# A nanobody against a MarR family regulator

A tyrosine in a loop of the target stands out at this binding site, where it lies beside hydrophobic residues, glutamines and glutamates. The target is a DNA-binding MarR family transcriptional regulator from Bacillota, and the binder is a nanobody. Every structure and outcome here is computed, and none is measured.

Target sequence: MEGFFQNYLRLYRSLITSLNELMSIYQLSYSLWQVIFYIKNYGPSTLVDISNYYNVEKPTITRRVHRLEELQFVVQIPGKDRREKIIQLTELGEQIYKECRTKITNLETNVMEGLSKEEQIITYQTLPKIQNNIMKREDSKSE

Starting nanobody: DVQLQASGGGSVQAGGSLRLSCVASQNITDSDLLGWYRQVPGSQRERVALIIAEITDYAGSVEGRFTISRDNAKNSIYLQMNNLKPEDSAVYYCRAVRSGDYWGQGTQVTVSS

Folding the sequences together gives this model.
């Protein structure tokens, strides 16, 4: 029987594949969705804000934002600093977010089919605890 | 890679209607971001209408008067323009965004008062 990490990584790969397929009708990937999601939840943002939040290199975020601009889902406007631009959703981007949010919620419901309520609660409670243990290890190494 | 041919422009009096057509050289799908833009000489090209899958988006100045649609079987994108005003006079361009960004050659719309 495979260990926890092998099982989790297989689950993660399957989930990301399903999310990418779900979003492809809008020419989105999960990576592009993360940018839209961040801006929707935190408001107009800089490339640095998004880069820091996801711990993804700024050039990668820049490429994702450029693609979203091509799709008319975001625009960049001058920020108060003048040296950095603020990225915000367009009206089309807001509509895309709403549709994708609904589709993601439906997928979440479908993948939980056949699980008891107890199984779902245990899963929701356990994953954050494992994540926290990983973060404690990272903090110890940083010192 | 994708060629777009716009047609259906012409002259019409204010209050009139026109229907623009744009034919693509390759099959279009619901995943394509399709649209119409317009340009008056000396100005920047401006968004008029966009469609992707089930979602449409319109500039405020044309909402309620213009309708974008597509017919994938005919590889065609349409713009139905009703209640035309002189300020709608422009060259209208269709656009398709997929892996690349493609534009039609434009069709002139002239609305006289």

Numbering is sequential along each chain and follows no antibody scheme. The tyrosine is the target's Y26. All mutations are in the binder, and each trial is made from and compared with the current lead, initially the starting design.

## Acidic side chains in CDR1 and CDR2

What is the impact of E54→K and D57→N on binding strength?

Result: Predicted binding strength decreases sharply. In CDR2, E54 hydrogen-bonds to the target's Y26, while D57 rests against the target's L92. Both lie near target glutamates, so removing their negative charge looks attractive, but the variant cannot be placed reliably on the target. Losing the bond to Y26 may outweigh any relief from repulsion.

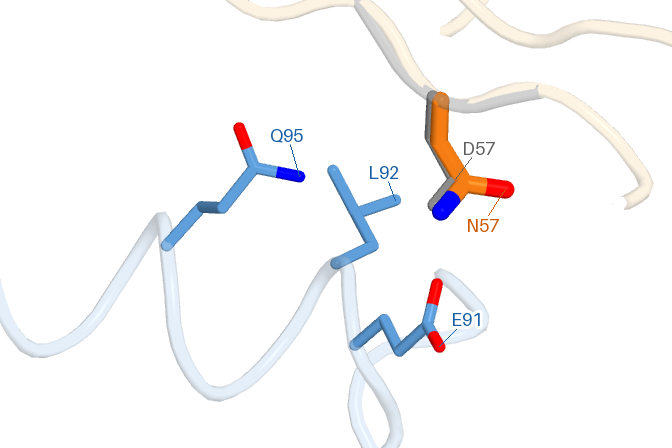
D57→N overlaid on the lead's pose near target E91, L92 and Q95, with the old side chain gray, the new one orange and target residues blue. Each close-up shows one of several predicted models, with close polar atoms joined by dashes; some don't hold up in repeat predictions, and the text doesn't count them.

Would D30→N with D57→G be a step backward?

Result: Yes, predicted binding worsens greatly. D30 in CDR1 only grazes the target's I25. Glycine at 57 leaves no side chain to meet the target's L92 and may loosen CDR2, though with no dependable binding mode the cause is uncertain.

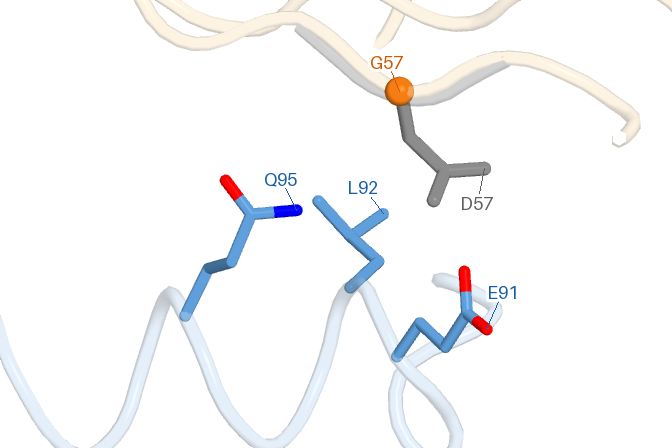
D57→G overlaid on the lead's pose near target E91, L92 and Q95.

Do E54→H and S99→Q reduce affinity for the target?

Result: Yes, predicted affinity seems to fall steeply, and no convincing complex forms. The binder's S99 in CDR3 merely brushes the target's Q27 and R67. E54 has more to lose, since histidine may not reproduce its fit against the target's Y26.

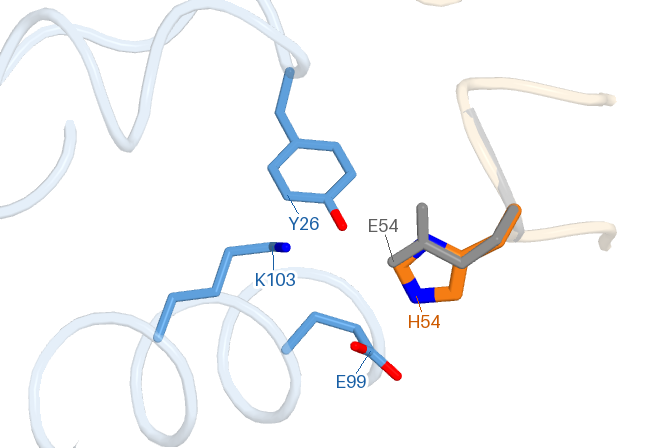
E54→H overlaid on the lead's pose near target Y26, E99 and K103.

## CDR3 and its neighbouring loops

How do I55→T and D101→S affect binding strength?

Result: Predicted binding strength increases greatly, and this variant becomes the current lead. In CDR2, I55 lies against the target's Y26, Q95, I96 and E99, of which the smaller threonine keeps only Q95 and I96. In CDR3, D101 makes no lasting contact, whereas serine lightly touches the target's E70. The binder's V97 also settles against E70, and its L50 reaches the target's L92. Removing a negative charge may let CDR3 approach that glutamate, although the two mutations are not separated here.

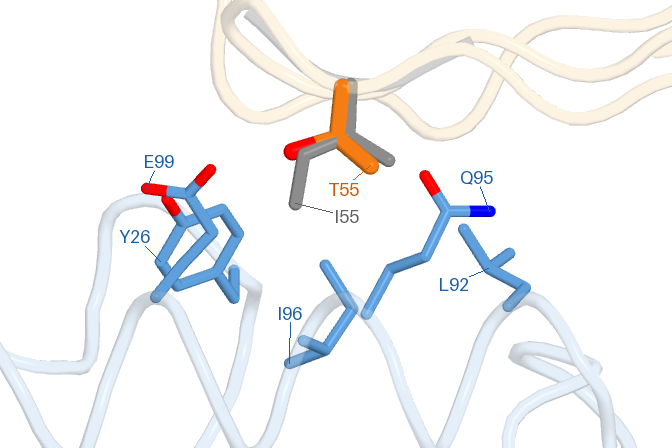
I55→T among target Y26, L92, Q95, I96 and E99.

Would S31→Y with R98→N set the binder back?

Result: Yes, modelled binding is much worse, with no reliable placement. S31 in CDR1 sits against the target's I25, hydrogen-bonds to its backbone, and uses its own backbone to bond to the target's Q27. Tyrosine is probably too large for that niche. The backbone bond from R98 in CDR3 to the target's R67 may also be disturbed.

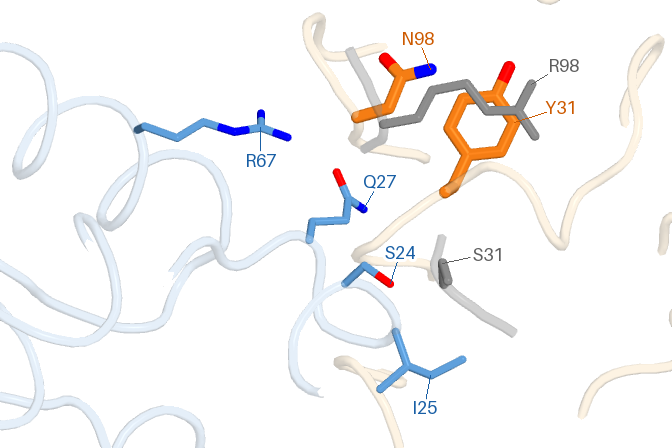
S31→Y and R98→N overlaid on the lead's pose near target S24, I25, Q27 and R67.

Do D30→V and S99→Y lower affinity?

Result: Yes, predicted affinity seems to decrease. Valine makes fuller contact with the target's I25 than aspartate does, as suits a hydrophobic pair, while tyrosine loses serine's faint touch on the target's R67. These small changes do not clearly explain the decline.

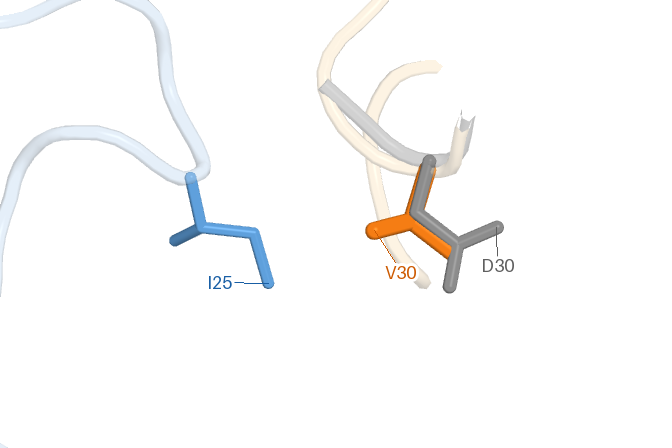
D30→V beside target I25.

What do T56→I and S101→D do to binding strength?

Result: Computed binding strength decreases sharply. T56 in CDR2 forms a backbone hydrogen bond to the target's Q95, which isoleucine reduces to a glancing contact. The restored aspartate puts negative charge close to the target's E70. Repulsion there would fit the earlier gain with serine, but the lost bond could matter as well.

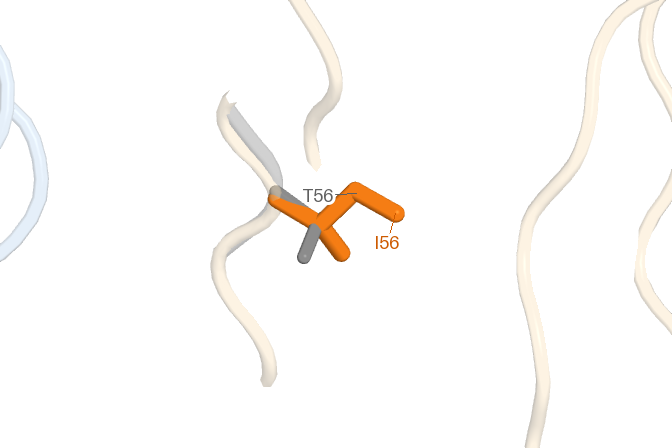
T56→I, with no target residue close enough to be drawn.

## The target loops around Y26 and Q72

Would S31→Y with L50→R be a step backward?

Result: Yes, predicted binding worsens greatly, and the nanobody finds no clear position. L50 in CDR2 nestles against the target's Q72 and L92, where a long, charged arginine probably fits poorly. Tyrosine again threatens the close fit of S31 against the target's I25, so either mutation could be responsible.

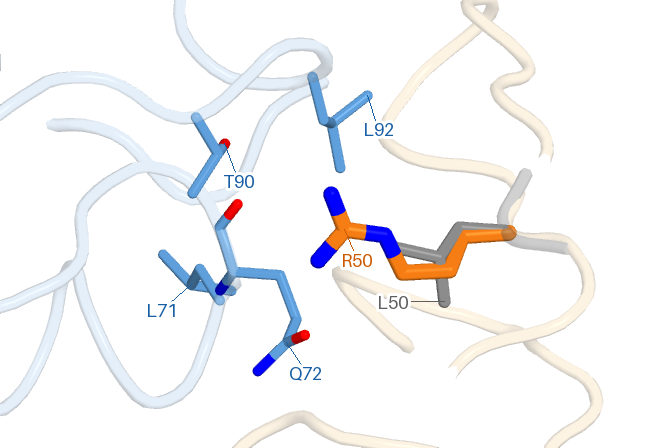
L50→R overlaid on the lead's pose near target L71, Q72, T90 and L92.

Do D30→P and S31→G reduce affinity?

Result: Yes, expected affinity seems to drop steeply. Proline skims the target's I25 much as aspartate does. Glycine keeps the backbone bond to the target's Q27 but loses both the packing and the hydrogen bond with I25. This suggests that serine offers more than small size, though proline may also strain the loop.

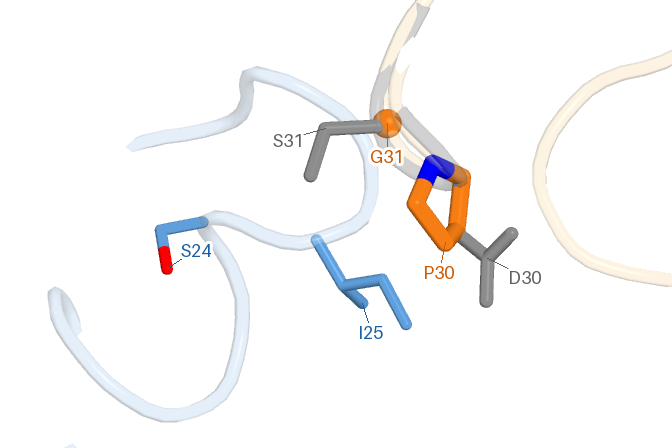
S31→G and D30→P beside target S24 and I25.

What is the impact of I52→G and Y58→F on binding strength?

Result: Predicted binding strength falls a long way, and the binding mode becomes uncertain. I52 in CDR2 supplies a hydrophobic surface for the target's Y26, which glycine cannot offer. Y58, which loses its hydroxyl, has only marginal contact with the target's E91, making position 52 the likelier cause.

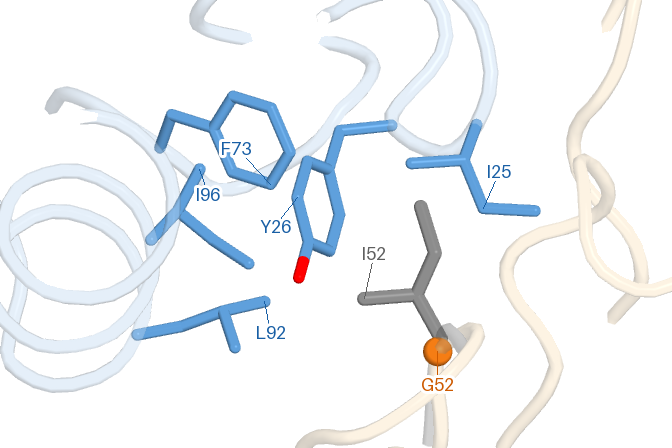
I52→G overlaid on the lead's pose near target I25, Y26, F73, L92 and I96.

Would D30→L with I52→K cost the binder ground?

Result: Yes, modelled binding is far worse, with no credible arrangement of the complex. Leucine replaces a residue at the fringe of the target's I25, while lysine brings charge to the hydrophobic contact with the target's Y26. Together with the glycine variant, this suggests that position 52 needs nonpolar bulk.

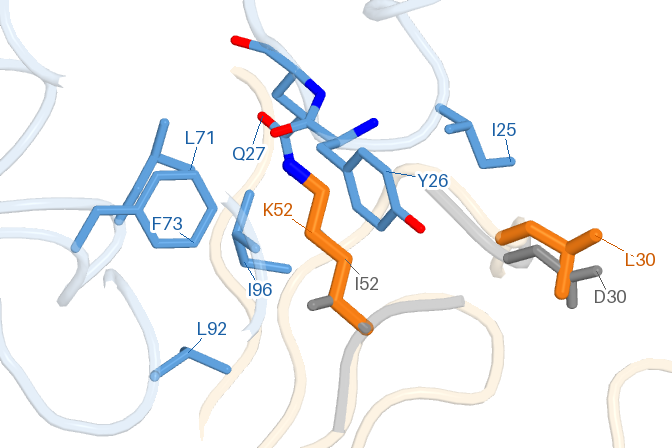
I52→K and D30→L overlaid on the lead's pose near target I25, Y26, Q27, L71, F73, L92 and I96.

Do L50→F and G100→S weaken affinity?

Result: Yes, predicted affinity seems to decrease greatly, and the placement is unreliable. Phenylalanine is hydrophobic like leucine, but its rigid ring may not fit against the target's Q72 and L92. G100 in CDR3 just reaches the target's E70, and serine there could also alter the loop's shape.

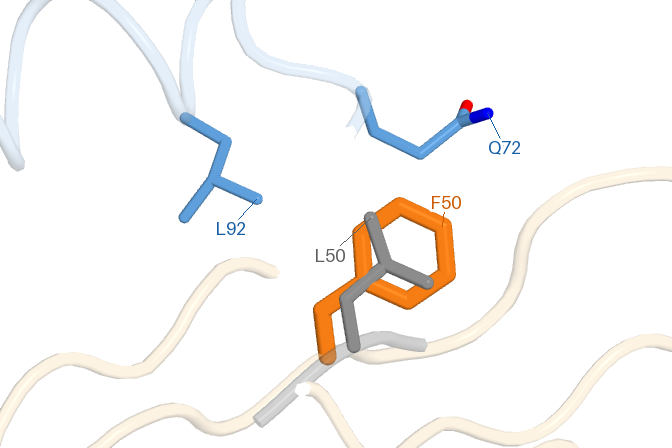
L50→F beside target Q72 and L92.

How does binding strength respond to L33→A and D57→N?

Result: Computed binding strength decreases sharply. L33 in CDR1 leans on the target's L71 and Q72, whereas alanine only brushes the target's Q27 and L71. Asparagine keeps the contact with the target's L92, removes the charge near its E91 and adds a hydrogen bond to its Q95. Those changes look favorable, so the lost leucine packing is the more plausible cause.

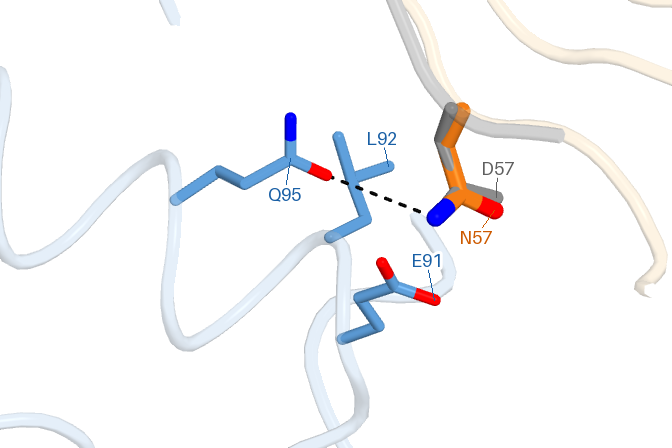
D57→N beside target E91, L92 and Q95.

## The target helices and the loop at Q27

Would T55→I with T56→V be a step backward?

Result: No, it is a predicted step forward, and this variant becomes the current lead, with S101 retained. Isoleucine regains the target's Y26 and E99 alongside Q95 and I96, and valine, similar in shape to threonine, keeps the backbone bond to Q95. The binder's E54 gains a hydrogen bond to Y26, though it comes close to the like-charged E99, and its S101 sits more firmly against the target's E70. Fuller hydrophobic packing may explain the gain, which also hints that the earlier improvement owed more to D101→S than to I55→T.

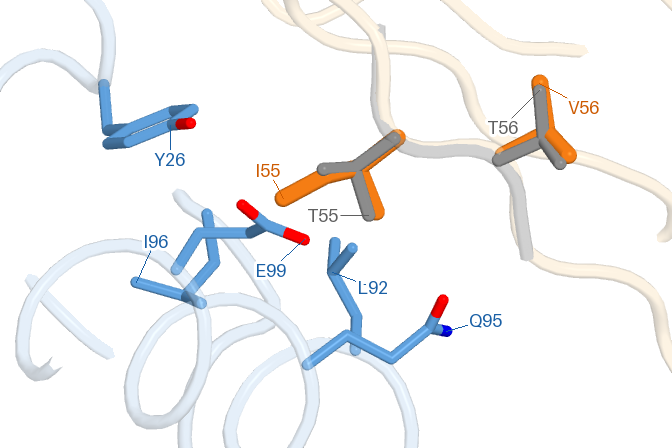
T55→I and T56→V near target Y26, L92, Q95, I96 and E99.

Do D32→R and R95→H reduce affinity?

Result: Yes, modelled affinity seems to fall greatly, with no trustworthy binding mode. The binder's D32 in CDR1 grazes the target's Q27, and its R95 in CDR3 grazes the target's E70 and Q72. Such light contacts do not explain the loss, and these residues may instead support the loops' shapes.

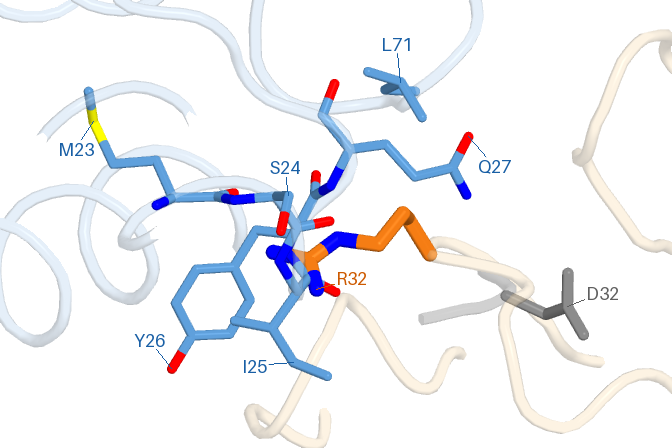
D32→R overlaid on the lead's pose near target M23, S24, I25, Y26, Q27 and L71.

What effect do D32→Q and S99→E have on binding strength?

Result: Predicted binding strength decreases sharply, and the complex is poorly defined. The original residues only skirt the target's Q27 and R67, respectively. Glutamate might be expected to pair with R67, but it also adds negative charge to a loop facing the target's E70. The contacts leave the cause open.

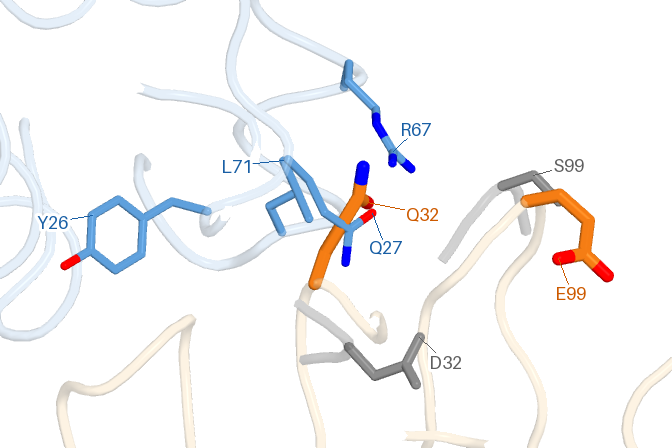
D32→Q and S99→E overlaid on the lead's pose near target Y26, Q27, R67 and L71.

Would D57→N with G100→R be a setback?

Result: No, predicted binding more or less stands still, and the current lead stays. Asparagine trades repulsion from the target's E91 for hydrogen bonds to E91 and Q95, while holding on to L92. Arginine, like glycine, only skims the target's E70. Meanwhile the binder's L33, L50 and S101 lose their packing against the target's Q72, L92 and E70, respectively, which may cancel the gains. Asparagine at 57 thus seems tolerable, pointing to its partner mutations in the earlier declines.

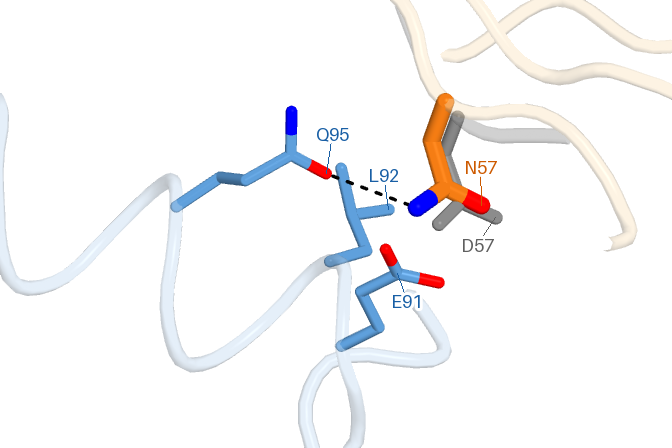
D57→N near target E91, L92 and Q95.

Do E54→I and R98→Y lower affinity?

Result: Yes, predicted affinity seems to drop steeply, and no dependable complex emerges. Isoleucine cannot make the side-chain hydrogen bond of E54 to the target's Y26, and tyrosine may disturb the backbone bond of R98 to the target's R67. Every replacement at either position accompanies a large loss, though none is tested alone.

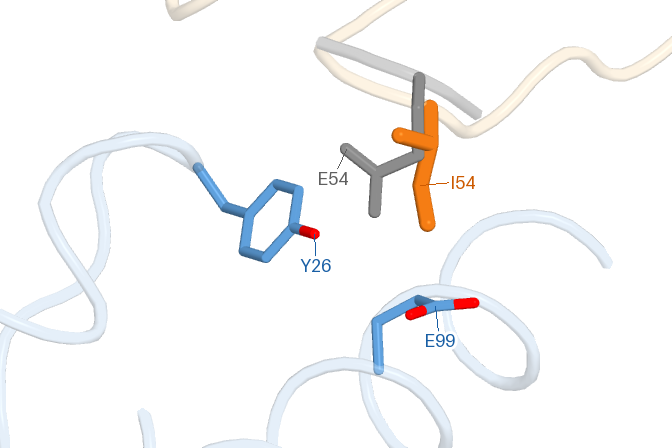
E54→I overlaid on the lead's pose near target Y26 and E99.

## What this target wants from a binder

The best design overall carries T56→V and D101→S, with position 55 back at its original isoleucine. It is predicted to bind far better than the starting design, and its interface is modelled with confidence.

Final nanobody: DVQLQASGGGSVQAGGSLRLSCVASQNITDSDLLGWYRQVPGSQRERVALIIAEIVDYAGSVEGRFTISRDNAKNSIYLQMNNLKPEDSAVYYCRAVRSGSYWGQGTQVTVSS

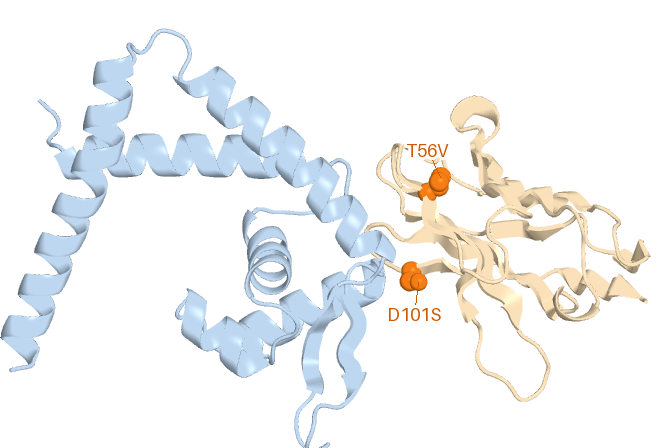
The whole final complex, with the target pale blue, the binder pale orange and the side chains that differ from the start as orange spheres.

Because mutations come in pairs, the preferences at single positions are inferences. The predictions favor surrounding the target's Y26 with the binder's nonpolar I52, A53 and I55, plus a hydrogen bond from E54, even with the target's E99 nearby. They favor a small hydrogen-bonding serine at 31 for the target's I25, and leucines at 33 and 50 for its L71, Q72 and L92. Backbone bonds from the binder's S31, V56, V97 and R98 to the target's Q27, Q95 and R67 complete the interface, with a small neutral residue at 101 facing the target's E70.

The predictions disfavor an acid at 101, bulk or glycine at 31, shrinking L33 or I52, and placing charge at 50 or 52. They also counsel care with lightly contacting residues such as the binder's D30, D32 and S99, since every variant that changes one fares worse.